Researcher: The target is an ArsR family transcriptional regulator from Pseudomonadota: MKNIENLYKSASKAETKLKSLANSNRLMLLCLLQDAPKDVSSLVTASGLSQSVVSQHLAKLKEADVVTADKEGKSIIYKITDPVTLSILSSLYLAYCYPN

The starting nanobody is: QVQLQESGGGLVQAGGSLRLSCAASGSVSKIGYMGWYRQAPGKQRELVAVIWGRNEAYADSVKGRFTISRDNAKNTVYLQMDSLRPEDTAVYYCNALASLKKIKIYWGQGTQVTVSS

Where is the site?

Modeller: It is mostly helical, covering target residues from Ile80 to Asn100, along with Leu33, Gln34 and Asp35. All structures and binding effects here are predicted, not measured. Numbering runs sequentially along each chain, without an antibody scheme. The starting nanobody has no reliable placement on the target.

Researcher: What does Trp52Phe + Ser99Lys do to the nanobody?

Modeller: This mutant is expected to be a stronger binder and becomes the parent, the design that further mutations build on. A defined pose appears: Phe52 in CDR2 rests against target Gln34, Leu86, Leu89, Ser90 and Tyr93, while Lys99 in CDR3 lies along target Leu94 and Tyr98 and hydrogen-bonds to their backbone. Either mutation could be responsible.

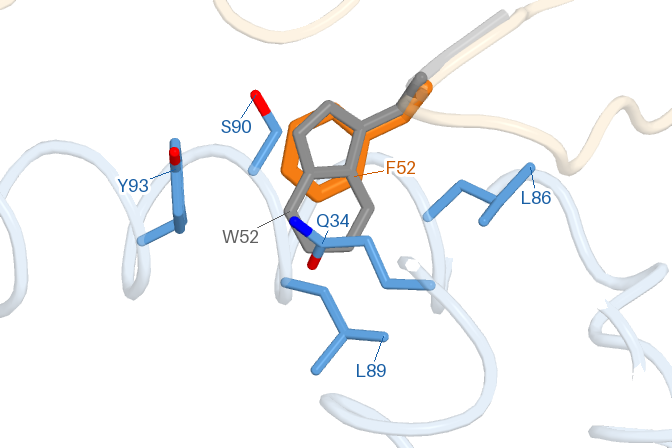
Trp52Phe beside target Gln34, Leu86, Leu89 and Tyr93, with the old side chain gray, the new one orange and target residues blue. In every panel, a dashed line is a polar contact in that particular model; the text follows the consensus of the predictions, so the two can differ.

Researcher: What about Val50Leu + Ile103Pro?

Modeller: Predicted binding is about the same, so the parent stays. Position 50 in CDR2 keeps target Pro83 but loses Leu86, and position 103 in CDR3 keeps target Leu94 but loses Ala95. New packing of binder Lys30 against target Tyr93 and Leu94 may compensate.

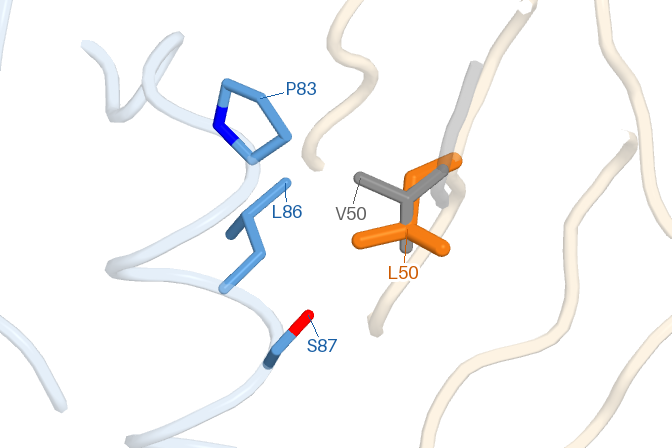
Val50Leu beside target Pro83, Leu86 and Ser87.

Researcher: And Phe52Leu + Glu56Ser + Ile103Val?

Modeller: That is expected to be a weaker binder. Leu52 no longer reaches target Leu89 and Tyr93, whereas Ser56 and Val103 keep their predecessors' contacts. Losing the aromatic ring is the likeliest cause, though it is not isolated.

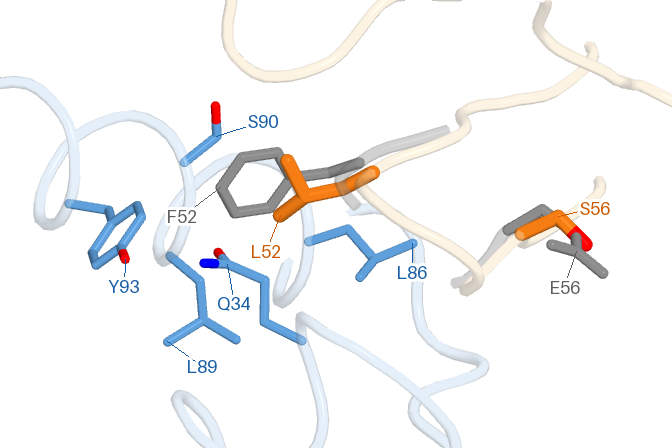
Phe52Leu + Glu56Ser with target Gln34, Leu86, Leu89 and Tyr93.

Researcher: How does Gly32Phe + Leu97Ile + Lys99Glu fare?

Modeller: It is expected to be a far weaker binder, with no dependable pose. In the parent, Gly32 in CDR1 and Leu97 in CDR3 sit by target Ser90 and Leu94. A bulky ring might crowd that spot, and glutamate cannot donate lysine's hydrogen bonds to the target backbone.

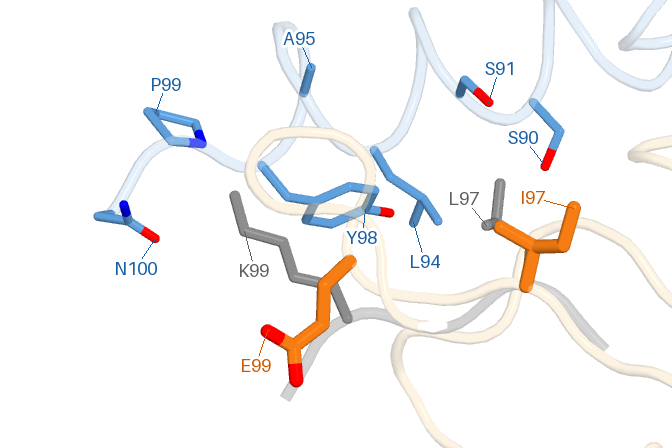
Lys99Glu + Leu97Ile overlaid on the parent's pose, with target Ser90, Ser91, Leu94 and Tyr98.

Researcher: What comes of Tyr33Thr + Gly53Asn?

Modeller: A weaker binder is expected. Thr33 in CDR1 adds a hydrogen bond to target Ser90, and Asn53 in CDR2 adds one to target Gln34. However, binder Phe52 loses target Leu89, and binder Arg54 loses its backbone bond to target Gln34. The new bonds apparently do not repay those losses.

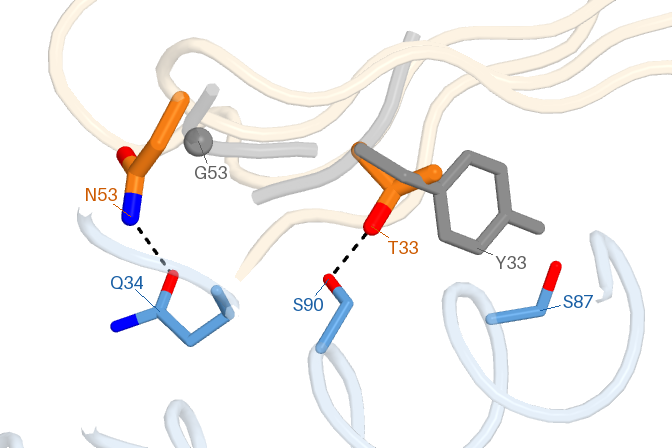
Tyr33Thr + Gly53Asn near target Gln34, Ser87 and Ser90.

Researcher: And Leu97Met + Ile103Gln?

Modeller: This too is expected to be a weaker binder. Met97 retains leucine's contacts with target Ser90, Ser91 and Leu94, and Gln103 gains hydrogen bonds to target Ser91 and the Ala95 backbone. The contacts do not explain the decline.

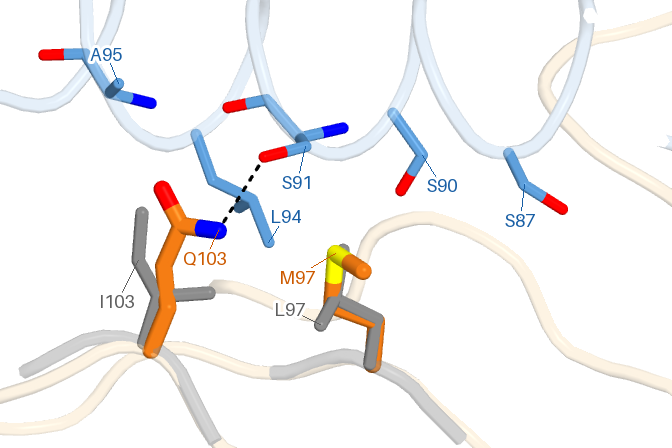
Leu97Met + Ile103Gln with target Ser90, Ser91, Leu94 and Ala95.

Researcher: What happens with Gly32Met + Lys99Ile?

Modeller: The mutant is expected to be a much weaker binder and cannot be placed reliably. Isoleucine lacks the amine that bonds to the backbone of target Leu94 and Tyr98, and methionine may not fit where glycine sits. Their effects cannot be separated.

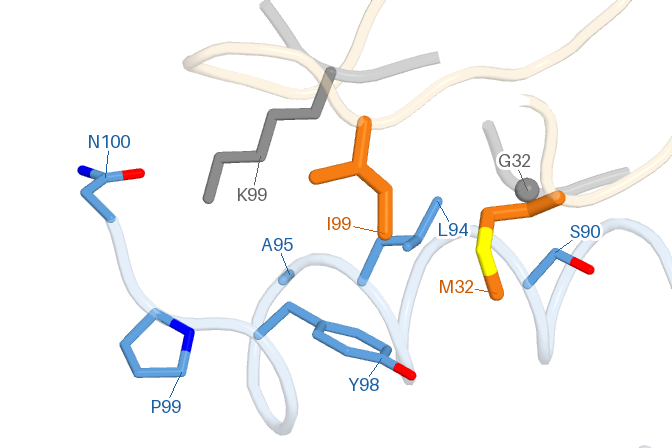
Lys99Ile + Gly32Met near target Ser90, Leu94 and Tyr98.

Researcher: How about Tyr33Asp + Val50Ser + Lys99Arg?

Modeller: Expected binding is essentially unchanged. Arg99 still lies against target Leu94 and Tyr98 and bonds to the Leu94 backbone, suggesting that another long, positive side chain can serve. Asp33 adds a hydrogen bond to target Ser90, while Ser50 only grazes target Pro83 and Leu86.

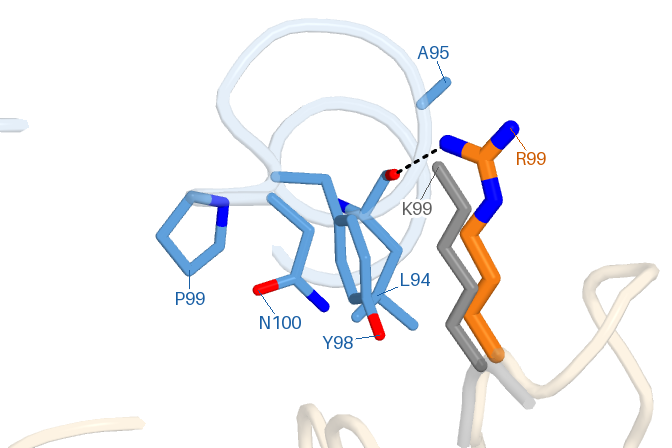
Lys99Arg beside target Leu94, Ala95 and Tyr98.

Researcher: And Lys30Ile + Asn55Thr?

Modeller: It is predicted to bind about as well as the parent, which is retained. Ile30 in CDR1 adds contact with target Leu94. In CDR2, Asn55's hydrogen bonds to the backbone of target Leu33 and Ile80 give way to one from Thr55 to the target Gln34 backbone.

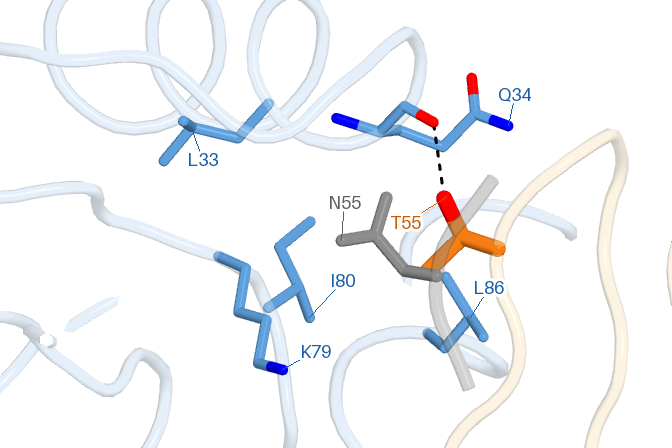
Asn55Thr among target Leu33, Gln34, Ile80 and Leu86.

Researcher: What does Lys30Arg + Leu97Asn give?

Modeller: This one is expected to be a stronger binder, and both mutations carry forward. Asn97 keeps contact with target Leu94 and hydrogen-bonds to target Ser90 and Ser91, where leucine merely packs. An amide plausibly suits those hydroxyls better. Arg30 touches target Tyr98 as lysine does, but may also contribute.

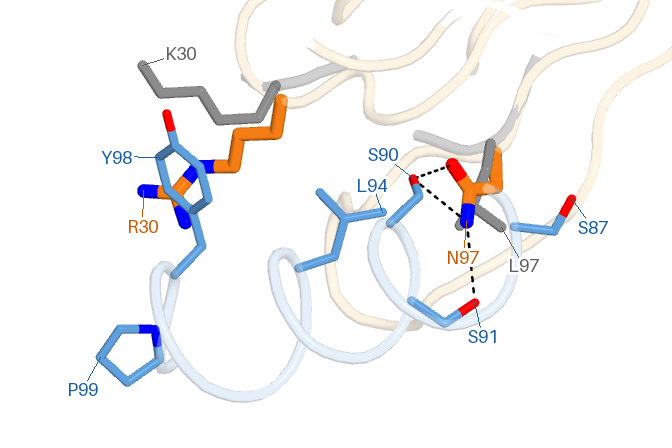
Leu97Asn + Lys30Arg with target Ser90, Ser91, Leu94 and Tyr98.

Researcher: What about Ile31Gly + Arg54Glu?

Modeller: A far weaker binder is expected. Glu54 loses arginine's hydrogen bond to the backbone of target Asp35 and puts a negative charge beside that acidic residue. Binder Ile31 only brushes target Leu94, but glycine may loosen CDR1: binder Arg30 loses target Tyr98, and binder Tyr33 loses its backbone bond to target Ser90.

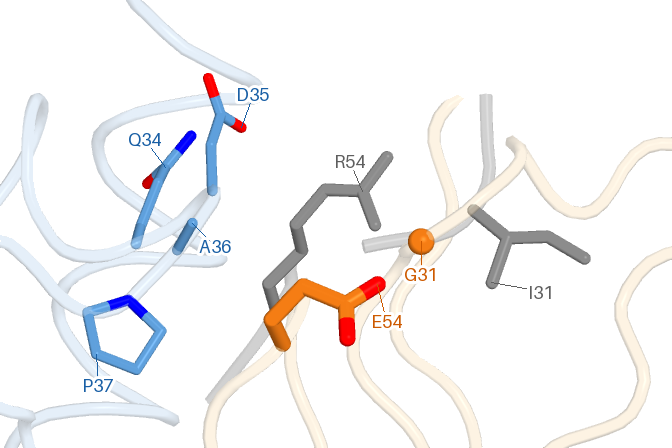
Arg54Glu + Ile31Gly with target Gln34, Asp35 and Ala36.

Researcher: And Phe52Gly + Asn55Asp?

Modeller: That mutant is expected to be a weaker binder. Gly52 gives up all the ring's packing. Asp55 bonds to target Gln34 but drops the bonds to the backbone of target Leu33 and Ile80. Since the Thr55 mutant tolerates losing those, the missing ring seems the likelier cause, although the added charge could matter.

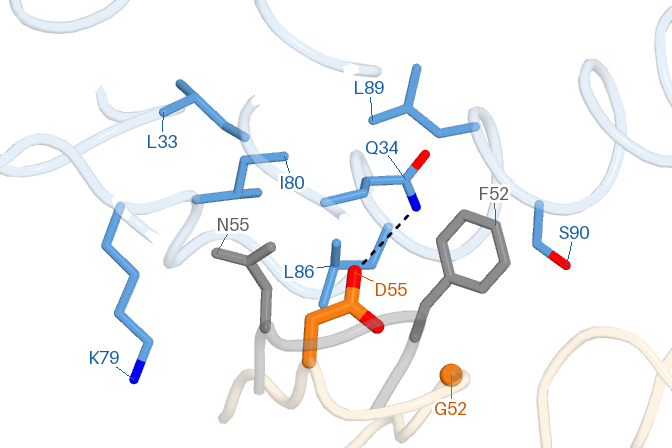
Asn55Asp + Phe52Gly near target Leu33, Gln34, Ile80 and Leu86.

Researcher: How does Gly32Leu + Tyr33Arg + Lys99Arg + Ile103Ala do?

Modeller: It is expected to be a much weaker binder. Leu32 gains packing against target Ser90, Tyr93 and Leu94, but binder residue 33 loses its backbone bond to target Ser90, Ala103 loses target Ala95, and CDR2 sheds contacts. Bulk at position 32 may displace the loops, though that mutation is not isolated.

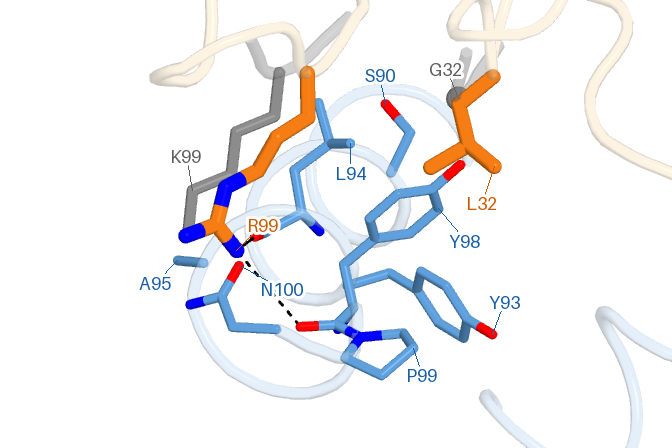
Lys99Arg + Gly32Leu with target Ser90, Tyr93, Leu94 and Tyr98.

Researcher: And Tyr33Thr + Phe52Lys + Gly53Asn + Arg54Phe?

Modeller: Again a far weaker binder is expected, this time without a trustworthy pose. Thr33 and Asn53 already fare poorly together. In addition, Lys52 would bring a charge to the ring's largely hydrophobic patch, and Phe54 cannot make arginine's side-chain bond to target Asp35.

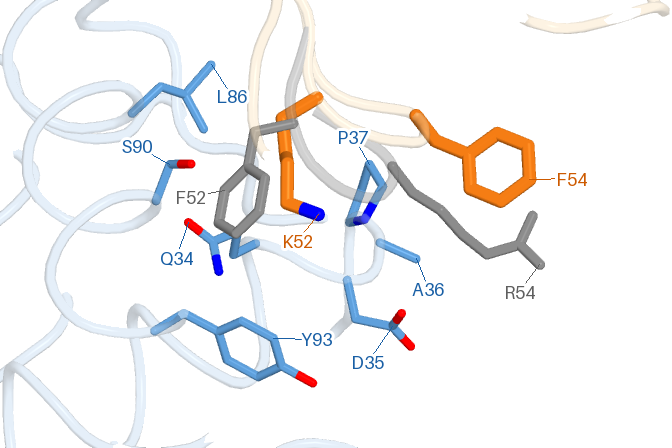
Phe52Lys + Arg54Phe near target Gln34, Asp35, Leu86 and Tyr93.

Researcher: What about Tyr33Ala + Gly53Arg + Asn55Thr + Glu56Asp?

Modeller: This mutant is expected to be a stronger binder and becomes the parent. Arg53 forms a salt bridge with target Asp35, where glycine only skims target Gln34. Ala33 keeps the backbone bond to target Ser90, so tyrosine's ring appears dispensable. Thr55 switches to bonding the target Gln34 backbone, and Asp56 stays peripheral. Charge pairing is a plausible explanation, but the gain belongs to the whole set.

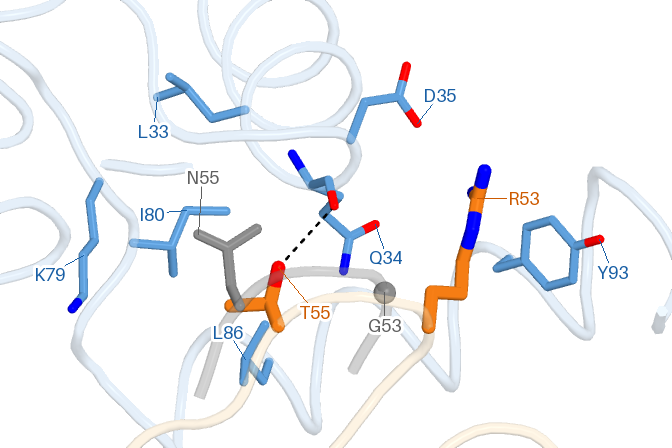
Asn55Thr + Gly53Arg with target Gln34, Asp35, Ile80 and Leu86.

Researcher: And Ser29Asp + Ile103Val + Ile105Glu?

Modeller: A stronger binder is expected, so these mutations are kept too. Asp29 in CDR1 makes no lasting contact, Val103 covers target Leu94 and Ala95 as isoleucine does, and Glu105 in CDR3 gains only a glancing contact with target Ser91. These contacts leave the improvement unexplained.

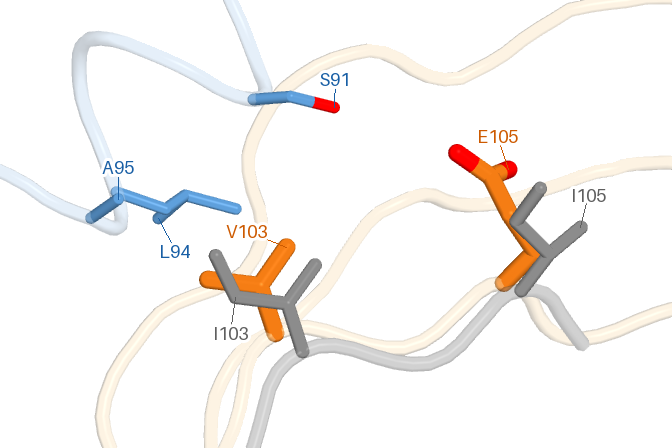
Ile103Val + Ile105Glu beside target Ser91, Leu94 and Ala95.

Researcher: What happens with Phe52His + Asp56Glu + Tyr58Trp + Asn97Thr?

Modeller: It is expected to be a far weaker binder. His52 hydrogen-bonds to target Gln34 but loses target Leu89 and Tyr93, while Thr97 loses the bonds to target Ser90 and Ser91. Binder positions 56 and 58 remain marginal, so the losses at 52 and 97 probably dominate.

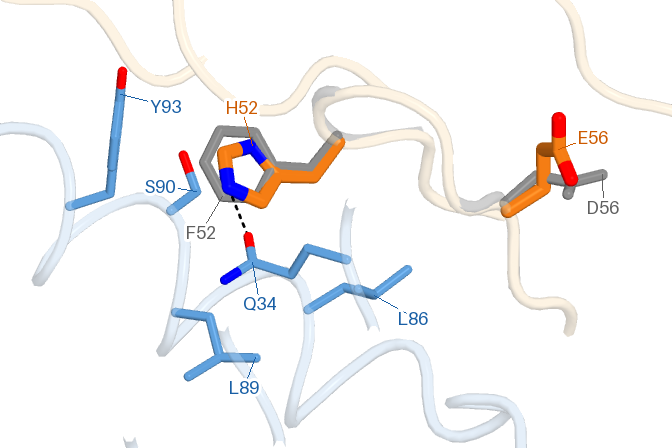
Phe52His + Asp56Glu with target Gln34, Leu86, Leu89 and Tyr93.

Researcher: Which design is best overall?

Modeller: The standing parent, which carries Ser29Asp + Lys30Arg + Tyr33Ala + Trp52Phe + Gly53Arg + Asn55Thr + Glu56Asp + Leu97Asn + Ser99Lys + Ile103Val + Ile105Glu. It is expected to be a far stronger binder than the start, with a confidently modelled interface. Its sequence is: QVQLQESGGGLVQAGGSLRLSCAASGSVDRIGAMGWYRQAPGKQRELVAVIFRRTDAYADSVKGRFTISRDNAKNTVYLQMDSLRPEDTAVYYCNANAKLKKVKEYWGQGTQVTVSS

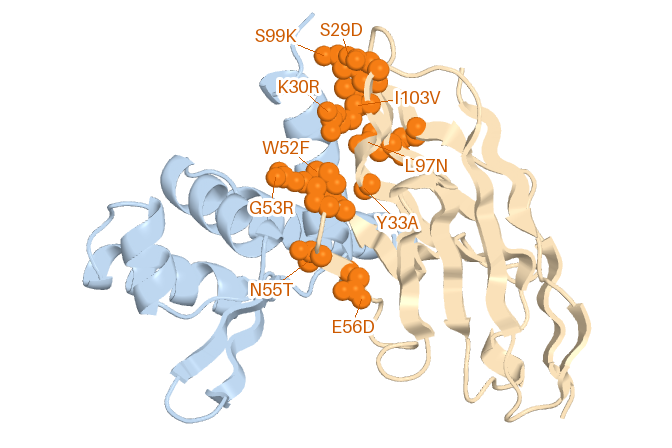
The whole final complex, with the target pale blue, the binder pale orange and side chains that differ from the start as orange spheres.

Researcher: So what does this target want from a binder?

Modeller: The predictions favor phenylalanine at binder position 52, reaching target Leu89 and Tyr93; asparagine at 97, bonding to target Ser90 and Ser91; and a long, positive hydrogen-bond donor at 99, aimed at the target Leu94 backbone. Around them, binder Leu47, Val50 and Ala57 cover the region of target Pro83, and valine or isoleucine at 103 covers target Leu94 and Ala95. Binder position 33 can be small, since its backbone supplies the bond to target Ser90.

They also lean toward arginine at binder positions 53 and 54, near target Asp35, although the Arg53 salt bridge is not among the final design's main contacts. They disfavor mutants that enlarge binder Gly32, replace Phe52, make position 54 acidic or remove the donor at 99, though each lesson comes from combined mutations. Extra hydrogen bonds alone do not ensure stronger predicted binding.